The target is ubiquitin 3 binding protein But2 C-terminal domain-containing protein, from Coniochaeta sp. 2T2.1.

Target sequence: MKWQTITLTLFASGALSSPIAALSKNDIYTLRVSSKYAPEIDGKPLTLSPTGQIGVYPQSPAIQFYTVPSASGRTVELHKFPTVSNSDQVLAFVGANDLLDFSVADPDAAPPAGKTCDYKSFSLESRPGVVGRPENVVNYKGAKGGNWVAFKKGDKEGWSINWRGADAVTIARRSYMIVDVVYEPVGAEAGPVVGSS

Starting nanobody, numbered like the target straight along its chain: QVQLVESGGGLVQAGGSLRLSCAASGFTGDPIATWWYRQAPGKEREWVAAIDLVIGKTWYADSVKGRFTISRDNAKNTVYLQMNSLKPEDTAVYYCNVQELTGVNGLRNYWGQGTQVTVSA

The predicted pose of the binder on its target:
């Protein structure tokens, strides 16, 4: 009965988690916001707007996805579940500057003119026992540094979720909240319901 | 109106097999996913298997992987859960959930009333 003491010591070092090996299982995940700075959306699920943008939107379905390992084995693609047409869809950062939109995209389509679309540079990380941080976070490795941010769009219009690059200058005068994006396997629903919505 | 009817539950000895069915009717939009969940007495409901009805890809919880198979018959609007090598731990009420596409990106969930599976030692 000593194995849990050793495990806690290893988790405290933070160097031993292997997101690809642990997360290569065929699971379906959801996303939620974690933030000390944005209590209005802390713990709220990420949802999909009618325009394909991912954020915290009223009356919008929670985003669900599964992972596909990248060729490098160090990152993953996040593929939307369920499929909404005859095409596969991915979660992506789309933009032309240091502030990237989090959106659903067609991996086979060309990006919008003048923009890039990166769906191949995500990492699902597990960091047990790290004080002040949520344990299971989504990271983006397609830029040199940066962090997740949230922008309030307006009363009852929800919040967009973006990646702010480390050198971004365009948001110096805009209010944004620093957030983390947490992944969770799809879990139990609240009790059973009769066969209607 | 939408109806989901589960069937195929029953009493079976450990090591046995059952096939559950989820027959769906009355959708006005497109059903795009089906999930099987189960709930044992005193426990939270847990998902067991899922299928993407558009591309046919399937997912399984670790506790059932290799023993259970989800499949579909689009002509009958029915999804099946073949359960082999059943264990007493599989005893639960099994529910199907169907996700219907509404509008551009909306999803609506429908649940059946459940079917009891009991696995005796």
């Amino acid at each position: 009965m000593k194995w849990q003491t050793i495990t806690l010591t290893l988790f405290a070092s933070g160097a031993l988690s292997s997101p690809i090996a642990a997360l290569s299982k065929n699971d379906i995940y959801t996303l939620r916001v974690s933030s000390k700075y944005a209590p209005e959306i802390d713990g709220k699920p990420l949802t999909l707007s009618p325009t394909g943008q991912i954020g915290v939107y009223p009356q919008s379905p929670a985003i669900q996805f599964y992972t596909v390992p990248s060729a490098s084995g160090r990152t993953v693609e996040l593929h939307k579940f369920p499929t909404v047409s005859n095409s596969d869809q991915v979660l992506a950062f789309v933009g032309a500057n240091d502030l990237l939109d989090f959106s659903v995209a067609d991996p086979d389509a060309a990006p919008p003119a003048g923009k890039t679309c990166d769906y191949k540079s995500f990492s699902l990380e597990s960091r047990p026992g790290v004080v002040g941080r949520p344990e299971n976070v989504v990271n983006y490795k397609g830029a040199k540094g940066g962090n997740w941010v949230a922008f309030k769009k307006g009363d009852k219009e929800g919040w967009s979720i973006n990646w702010r690059g480390a050198d971004a200058v365009t948001i110096a005068r805009r209010s944004y909240m620093i957030v983390d994006v947490v992944y969770e396997p799809v879990g139990a629903e609240a009790g059973p319901v009769v066969g209607s919505s | 109106q939408v109806q989901l009817v589960e069937s195929g539950g029953g009493l079976v000895q450990a090591g046995g097999s059952l096939r559950l069915s989820c027959a769906a009717s009355g959708f006005t939009g497109d059903p795009i996913a089906t999930w099987w969940y189960r709930q044992a007495p005193g426990k939270e409901r847990e998902w067991v298997a899922a299928i993407d009805l558009v591309i046919g890809k399937t997912w399984y919880a670790d506790s059932v992987k290799g023993r259970f198979t989800i499949s579909r018959d689009n002509a009958k609007n029915t999804v099946y859960l073949q359960m082999n090598s059943l264990k007493p731990e599989d005893t639960a009420v099994y529910y199907c959930n169907v996700q219907e596409l509404t509008g551009v990106n909306g999803l609506r969930n429908y649940w059946g009333q459940g079917t009891q599976v009991t696995v005796s030692a």

The structures described here are computed models, and the effects on binding are estimates drawn from them; none of it has been tested in an experiment.

The first candidate carries K57F. Lys57 sits in CDR2 of the nanobody, where its side chain lies against the target's Tyr66. With phenylalanine there, the candidate scores far below the starting design, which therefore remains the working design. The model finds no placement of this variant that can be trusted, so there are no new contacts to read. Phenylalanine gives up lysine's positive charge, which may matter here, though the lone contact with Tyr66 does not settle the question.

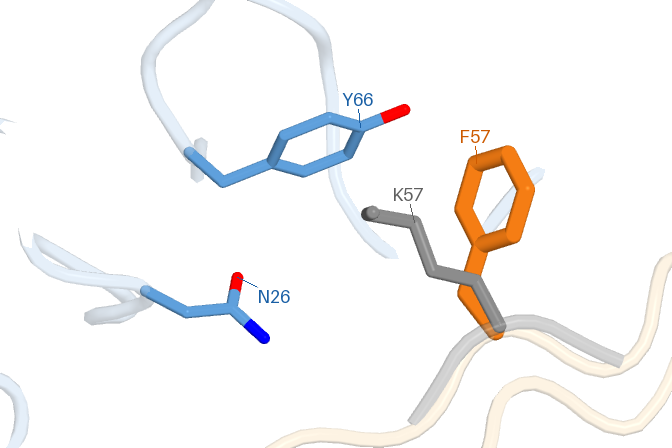
K57F laid onto the earlier design's pose, with the old side chain gray, the new one orange, and the target's Asn26 and Tyr66 blue. These views use one predicted model apiece and draw its polar contacts as dashes; the description keeps to bonds found in a majority of the models.

Next comes V54L, also in CDR2. Val54 rests on the target's Thr83. The replacement is predicted to impair binding, by a plain margin, and is not kept. Leu54 loses Thr83 and sits against the target's Ser85 instead. Leucine is larger than valine, so it may not fit the same spot and may have to settle beside a different, equally polar neighbor.

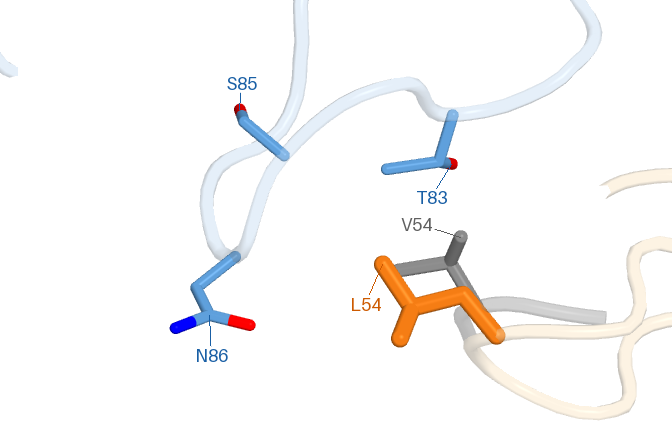
V54L, with the target's Thr83, Ser85 and Asn86 drawn.

A33L moves to CDR1. Ala33 is a small residue that touches the target's Phe81 and Pro82. This candidate ranks far lower than the working design, which stays as it was. No reliable arrangement of the complex emerges, so the contacts of Leu33 cannot be described. A likely reason is bulk: alanine's small side chain already meets two target residues, and leucine needs more room than may be available.

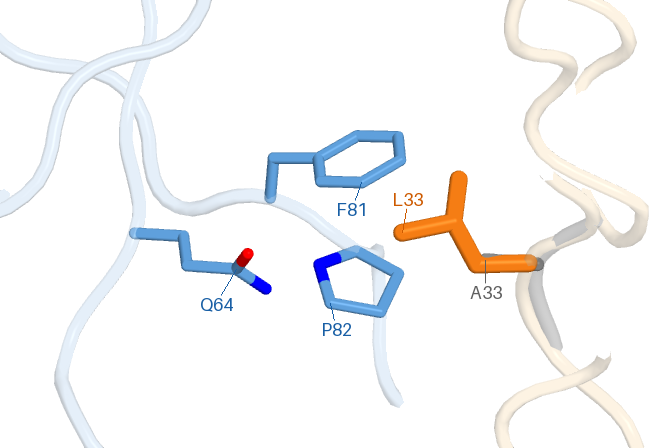
A33L laid onto the earlier design's pose, with the target's Gln64, Phe81 and Pro82 drawn.

The Y110F candidate changes CDR3 at a residue with no steady contact to the target. Removing tyrosine's hydroxyl leaves the prediction essentially unchanged, and the working design is kept. Phe110 has no steady contact either. Elsewhere in the model, the binder's Ala33 loses its touch on Phe81, and the binder's Asp62 comes near the target's Asp27, a pairing of two negative charges. A side chain that does not meet the target would be expected to have little direct influence, which agrees with the result.

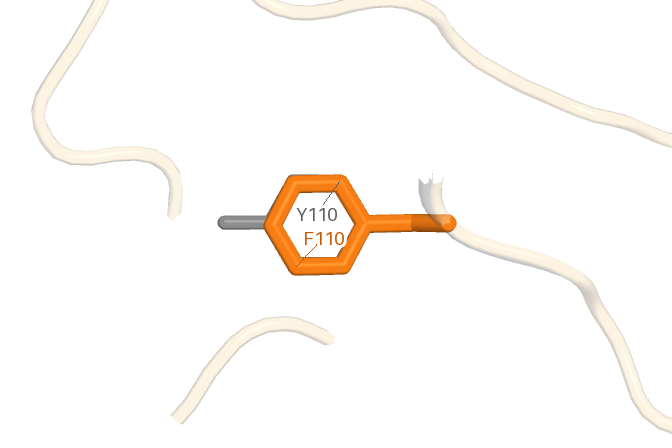
Y110F, with the old binder laid onto the new pose and no target residue close enough to be drawn.

Three replacements arrive together in A33S + L107S + Y110V. Ala33 touches Phe81 and Pro82, Leu107 in CDR3 lies on the target's Pro61, and Tyr110 again has no steady partner. The combination is predicted to bind far more weakly than the working design and is dropped. The model offers no dependable pose, so the fate of each contact is unknown. Two of the changes put a polar serine where a nonpolar side chain met the target, which may contribute, but the three effects cannot be separated.

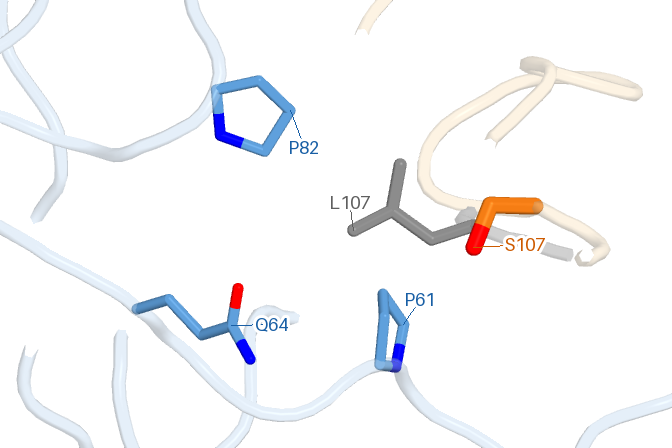
L107S, with the target's Pro61, Gln64 and Pro82 drawn.

A33G tests the CDR1 position alone, replacing the alanine that meets Phe81 and Pro82 with glycine, which has no side chain beyond a hydrogen. The candidate scores far below the working design, and nothing is carried forward. Once more the complex cannot be placed with confidence. The change removes a single methyl group, so that small nonpolar contact may be worth more than its size suggests.

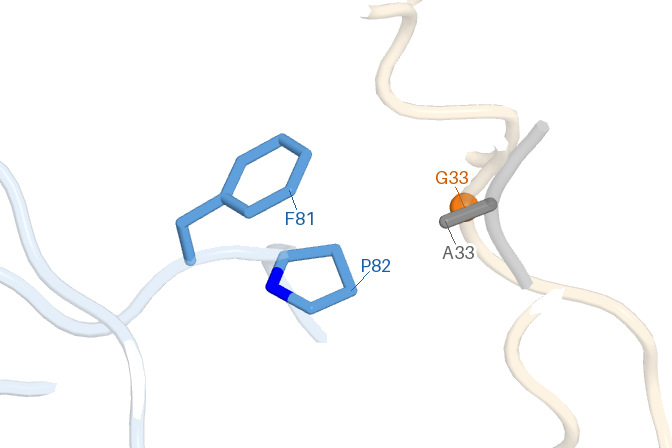
A33G, with the target's Phe81 and Pro82 drawn.

W59L is a CDR2 replacement. Trp59 spreads over four target residues: Asn26, Ile28, Tyr66 and Phe81. The candidate is predicted to improve binding, and it becomes the working design, so position 59 is now leucine. Leu59 keeps Ile28, Tyr66 and Phe81 but gives up Asn26. Around it, the binder's Trp35 gains Gln64 and its Trp47 gains Ile28 and Val186, while Ala33 loses Phe81 and Val54 loses Thr83. Leucine is smaller yet still nonpolar, so it may leave space for the neighboring tryptophans to sit closer to the target.

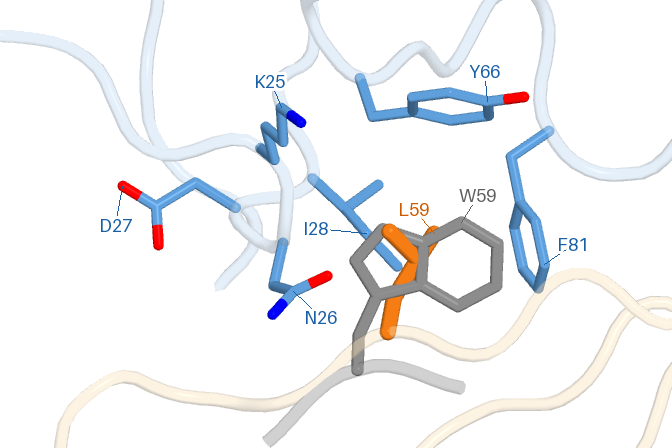
W59L, with the target's Lys25, Asn26, Asp27, Ile28, Tyr66 and Phe81 drawn.

From this new working design comes K57N + L59N + N109T. Lys57 touches Tyr66, Leu59 covers Ile28, Tyr66 and Phe81, and Asn109 in CDR3 lies on the target's Pro192. The triple change ranks far lower, and the working design stands. The model reaches no firm pose, which leaves all three new side chains without readable contacts. Asparagine at position 59 puts a polar group among largely nonpolar neighbors, a plausible part of the loss, though the blame cannot be divided among the three.

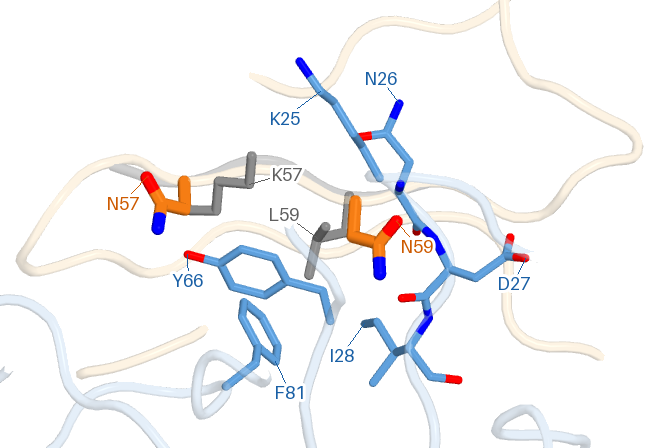
L59N and K57N laid onto the earlier design's pose, with the target's Lys25, Asn26, Asp27, Ile28, Tyr66 and Phe81 drawn.

W35V returns to CDR1. In the working design, Trp35 reaches Ile28, Gln64, Phe81 and Val186 of the target. Valine in its place is predicted to bind far more weakly, so the tryptophan remains. There is no trustworthy pose to show what Val35 touches. Valine is nonpolar too, but much smaller and not aromatic, so it probably cannot cover the same four residues.

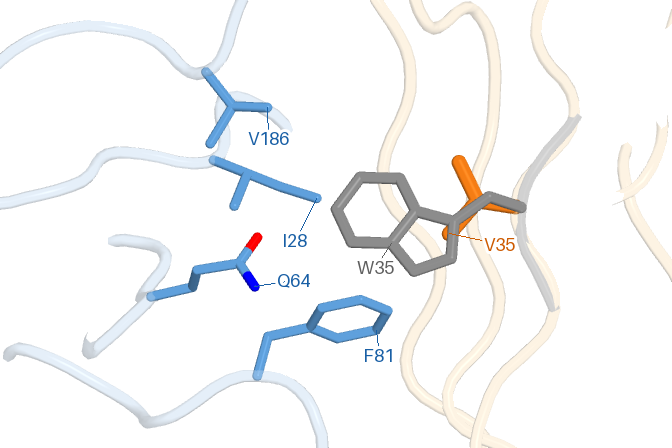
W35V laid onto the earlier design's pose, with the target's Ile28, Gln64, Phe81 and Val186 drawn.

In A50V + T58R + L107K, two CDR2 replacements join one in CDR3. Ala50 touches Phe81, Thr58 has no steady contact, and Leu107 only grazes Pro61. The candidate scores far below the working design and is set aside. The nanobody now sits differently on the target: Val50 meets Thr51 instead of Phe81, Arg58 has no steady partner, and Lys107 still only skims Pro61. The larger valine may no longer fit against Phe81, but with three changes and a shifted pose, no single cause can be named.

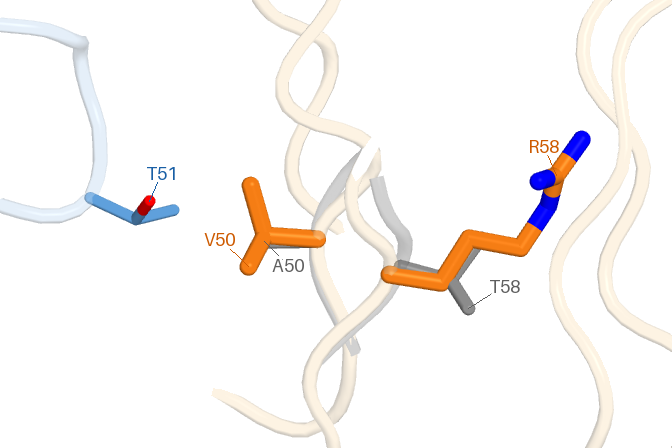
A50V and T58R, with the old binder laid onto the new pose and the target's Thr51 drawn.

L59S asks what serine does where Leu59 lies against Ile28, Tyr66 and Phe81. It is predicted to impair binding severely, and leucine stays. The complex has no dependable pose, so Ser59's surroundings are unknown. Serine is both smaller and more polar than leucine, and so poorly matched to a contact made largely of nonpolar surface.

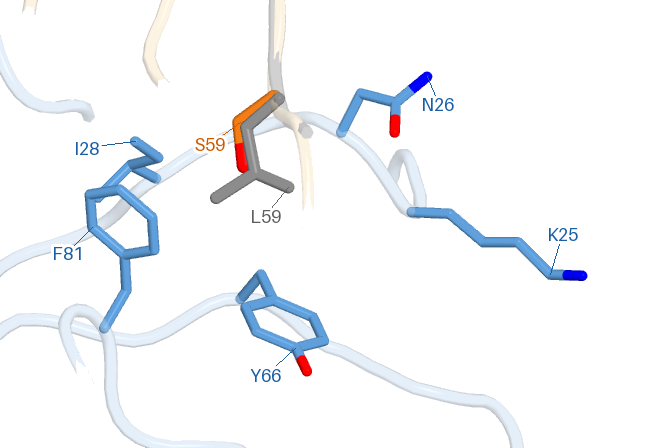
L59S laid onto the earlier design's pose, with the target's Lys25, Asn26, Ile28, Tyr66 and Phe81 drawn.

The next candidate, A50I + V54Y + T58Y, enlarges three CDR2 side chains at once. Ala50 touches Phe81, Val54 now rests on the target's Asn86, and Thr58 has no steady contact. The trio ranks far below the working design, which is unchanged. No convincing pose results. Added bulk in a crowded loop is a reasonable suspicion, but the model cannot say which of the three side chains is at fault.

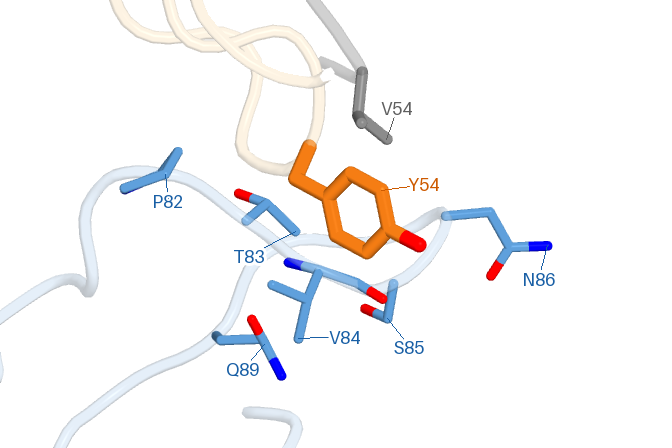
V54Y laid onto the earlier design's pose, with the target's Pro82, Thr83, Val84, Ser85, Asn86 and Gln89 drawn.

L59Y puts an aromatic ring back at position 59, where leucine meets Ile28, Tyr66 and Phe81. The candidate is predicted to bind far more weakly than the working design, and it is not adopted. Its placement is too uncertain for contacts to be read. The starting design held a tryptophan here, so size alone is a poor explanation; tyrosine's polar hydroxyl, facing mostly nonpolar neighbors, may be the greater difficulty.

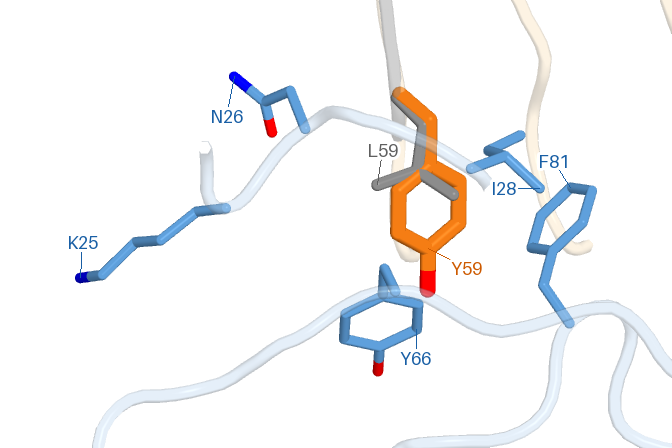
L59Y laid onto the earlier design's pose, with the target's Lys25, Asn26, Ile28, Tyr66 and Phe81 drawn.

N105G turns to CDR3. Asn105 lies against the target's Pro50. The glycine version scores below the working design, a plain loss though not a collapse, and asparagine is kept. Gly105 lets go of Pro50 and makes only slight contact with Pro61. Without a side chain, it has little to offer the surface nearby.

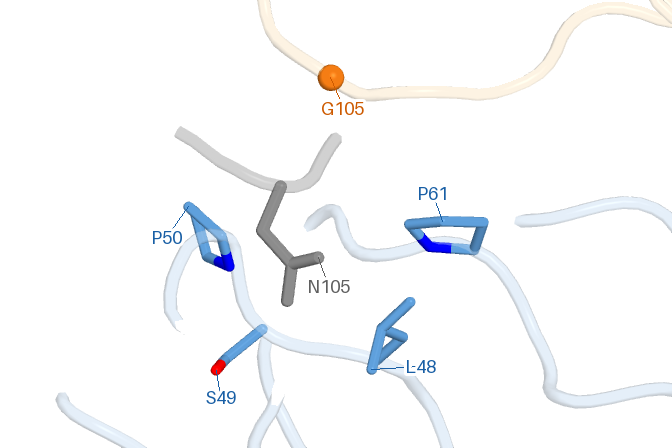
N105G, with the target's Leu48, Ser49, Pro50 and Pro61 drawn.

L59R places a long, positively charged side chain where Leu59 covers Ile28, Tyr66 and Phe81. This candidate ranks far lower, and the working design keeps its leucine. Again, the model does not commit to a pose. Burying a charge against nonpolar residues is usually costly, which may explain the drop.

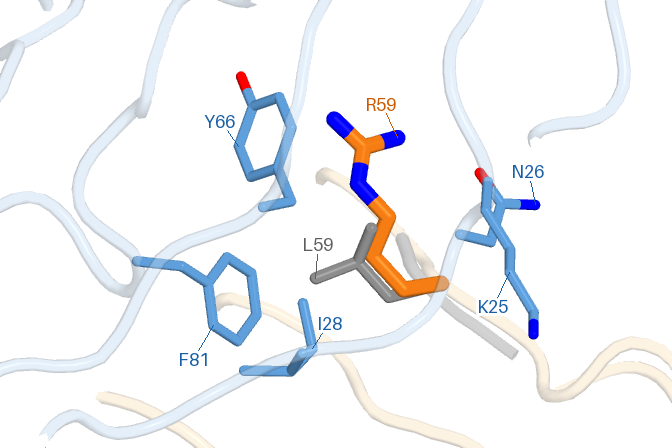
L59R, with the target's Lys25, Asn26, Ile28, Tyr66 and Phe81 drawn.

N105Y revisits the CDR3 residue that rests on Pro50, this time with a large aromatic side chain. The candidate is predicted to bind more tightly than the working design and takes its place, so tyrosine is carried forward alongside Leu59. Tyr105 touches Leu48, Pro50, Gly52, Lys80 and Val84 of the target. The broad ring probably helps simply by covering more of the surface than asparagine could.

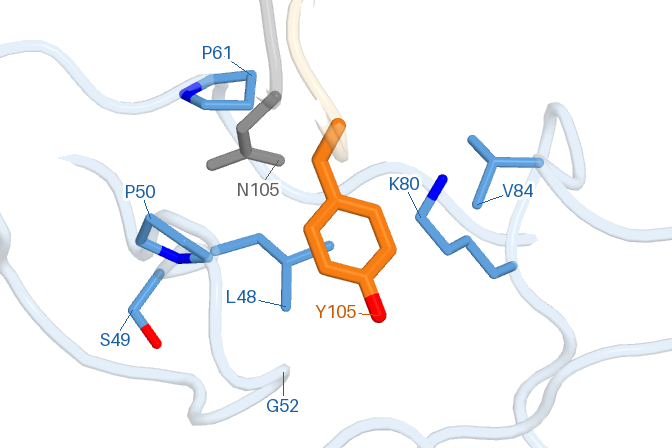
N105Y, with the target's Leu48, Ser49, Pro50, Gly52, Pro61, Lys80 and Val84 drawn.

Y105S then replaces that tyrosine, with its contacts to Leu48, Pro50, Gly52, Lys80 and Val84, by a small polar serine. It is predicted to impair binding, and Tyr105 stays. Ser105 has only faint contact with Leu48, Ser49, Pro50 and Pro61. The side chain is probably too short to cover this patch.

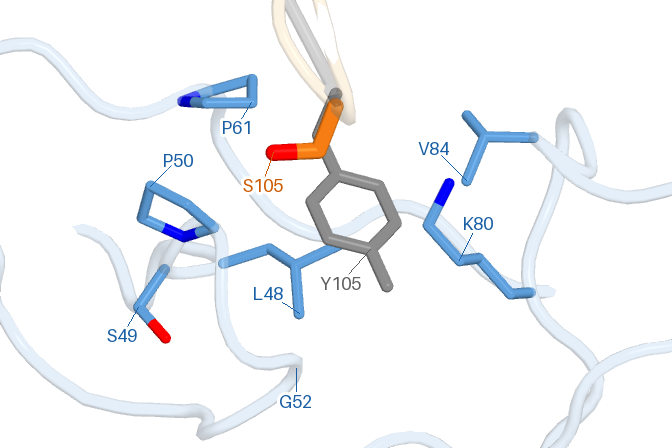
Y105S, with the target's Leu48, Ser49, Pro50, Gly52, Pro61, Lys80 and Val84 drawn.

D30R + I32V + V54T spans CDR1 and CDR2. Asp30 has no steady contact, Ile32 touches Pro82, and Val54 rests on Asn86. The combination scores above the working design and replaces it, so all three changes are carried forward. Arg30's side chain now hydrogen-bonds to the target's backbone at Val84 and Ser85. Val32 and Thr54 keep the partners of the residues they replace, and the binder's Ile55 gains a contact with Asp88. Arginine's long, hydrogen-bonding side chain could account for part of the gain, but no candidate tests it apart from the other two.

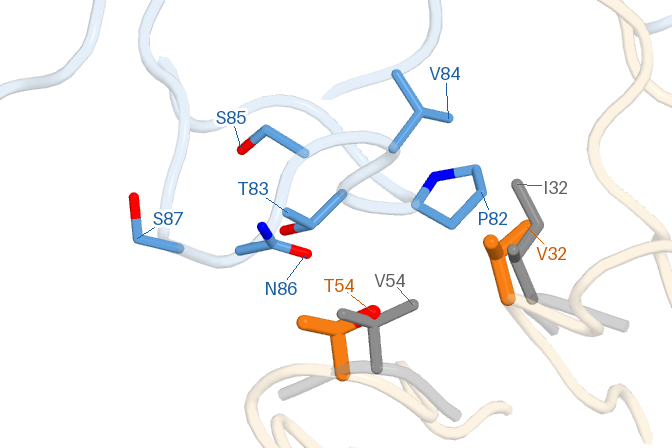
V54T and I32V, with the target's Pro82, Thr83, Val84, Ser85, Asn86 and Ser87 drawn.

This working design is the best of all the candidates. It differs from the start by D30R, I32V, V54T, W59L and N105Y, is predicted to bind far more tightly than the starting design, and has a confidently modeled interface.

Final design: QVQLVESGGGLVQAGGSLRLSCAASGFTGRPVATWWYRQAPGKEREWVAAIDLTIGKTLYADSVKGRFTISRDNAKNTVYLQMNSLKPEDTAVYYCNVQELTGVYGLRNYWGQGTQVTVSA

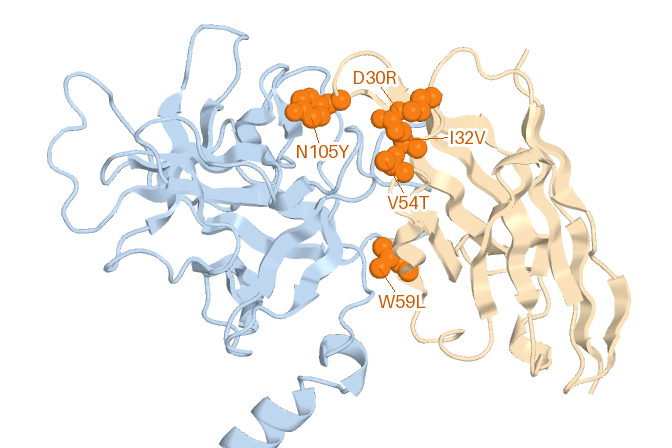
The whole final complex, with the target pale blue, the binder pale orange, and the side chains that differ from the start shown as orange spheres.

Taken together, the predictions favor a nonpolar core on this target, built around Ile28, Tyr66, Phe81 and Val186. Binder position 59 wants leucine: tryptophan ranks lower, while serine, tyrosine and arginine each fare far worse, so polar or charged groups are best avoided there. Position 35 wants tryptophan's broad surface, which valine does not replace. Position 33 wants alanine, since both the larger leucine and the bare glycine are heavily penalized. At position 50, small alanine also looks favorable, but valine and isoleucine were tried only in combinations.

Around that core, position 105 favors a large aromatic side chain over Leu48 and Pro50; asparagine, glycine and serine cover less and rank lower. Position 57 favors lysine beside Tyr66 over phenylalanine, for reasons the contacts leave open. Position 54 appears to suit a compact side chain: leucine alone ranks lower, whereas threonine appears only within a successful trio. Arginine at position 30 is promising for its hydrogen bonds to the target's backbone, with the same caveat. Asp52, never varied, hydrogen-bonds to Thr83 in both the first and final models, which is a reason to keep it.

Two weak points remain in the final model: the binder's Glu44 lies near the target's Glu189, and its Asp62 near the target's Asp27. Like charges repel, so new acidic residues near these sites are better avoided, though no candidate tests either position.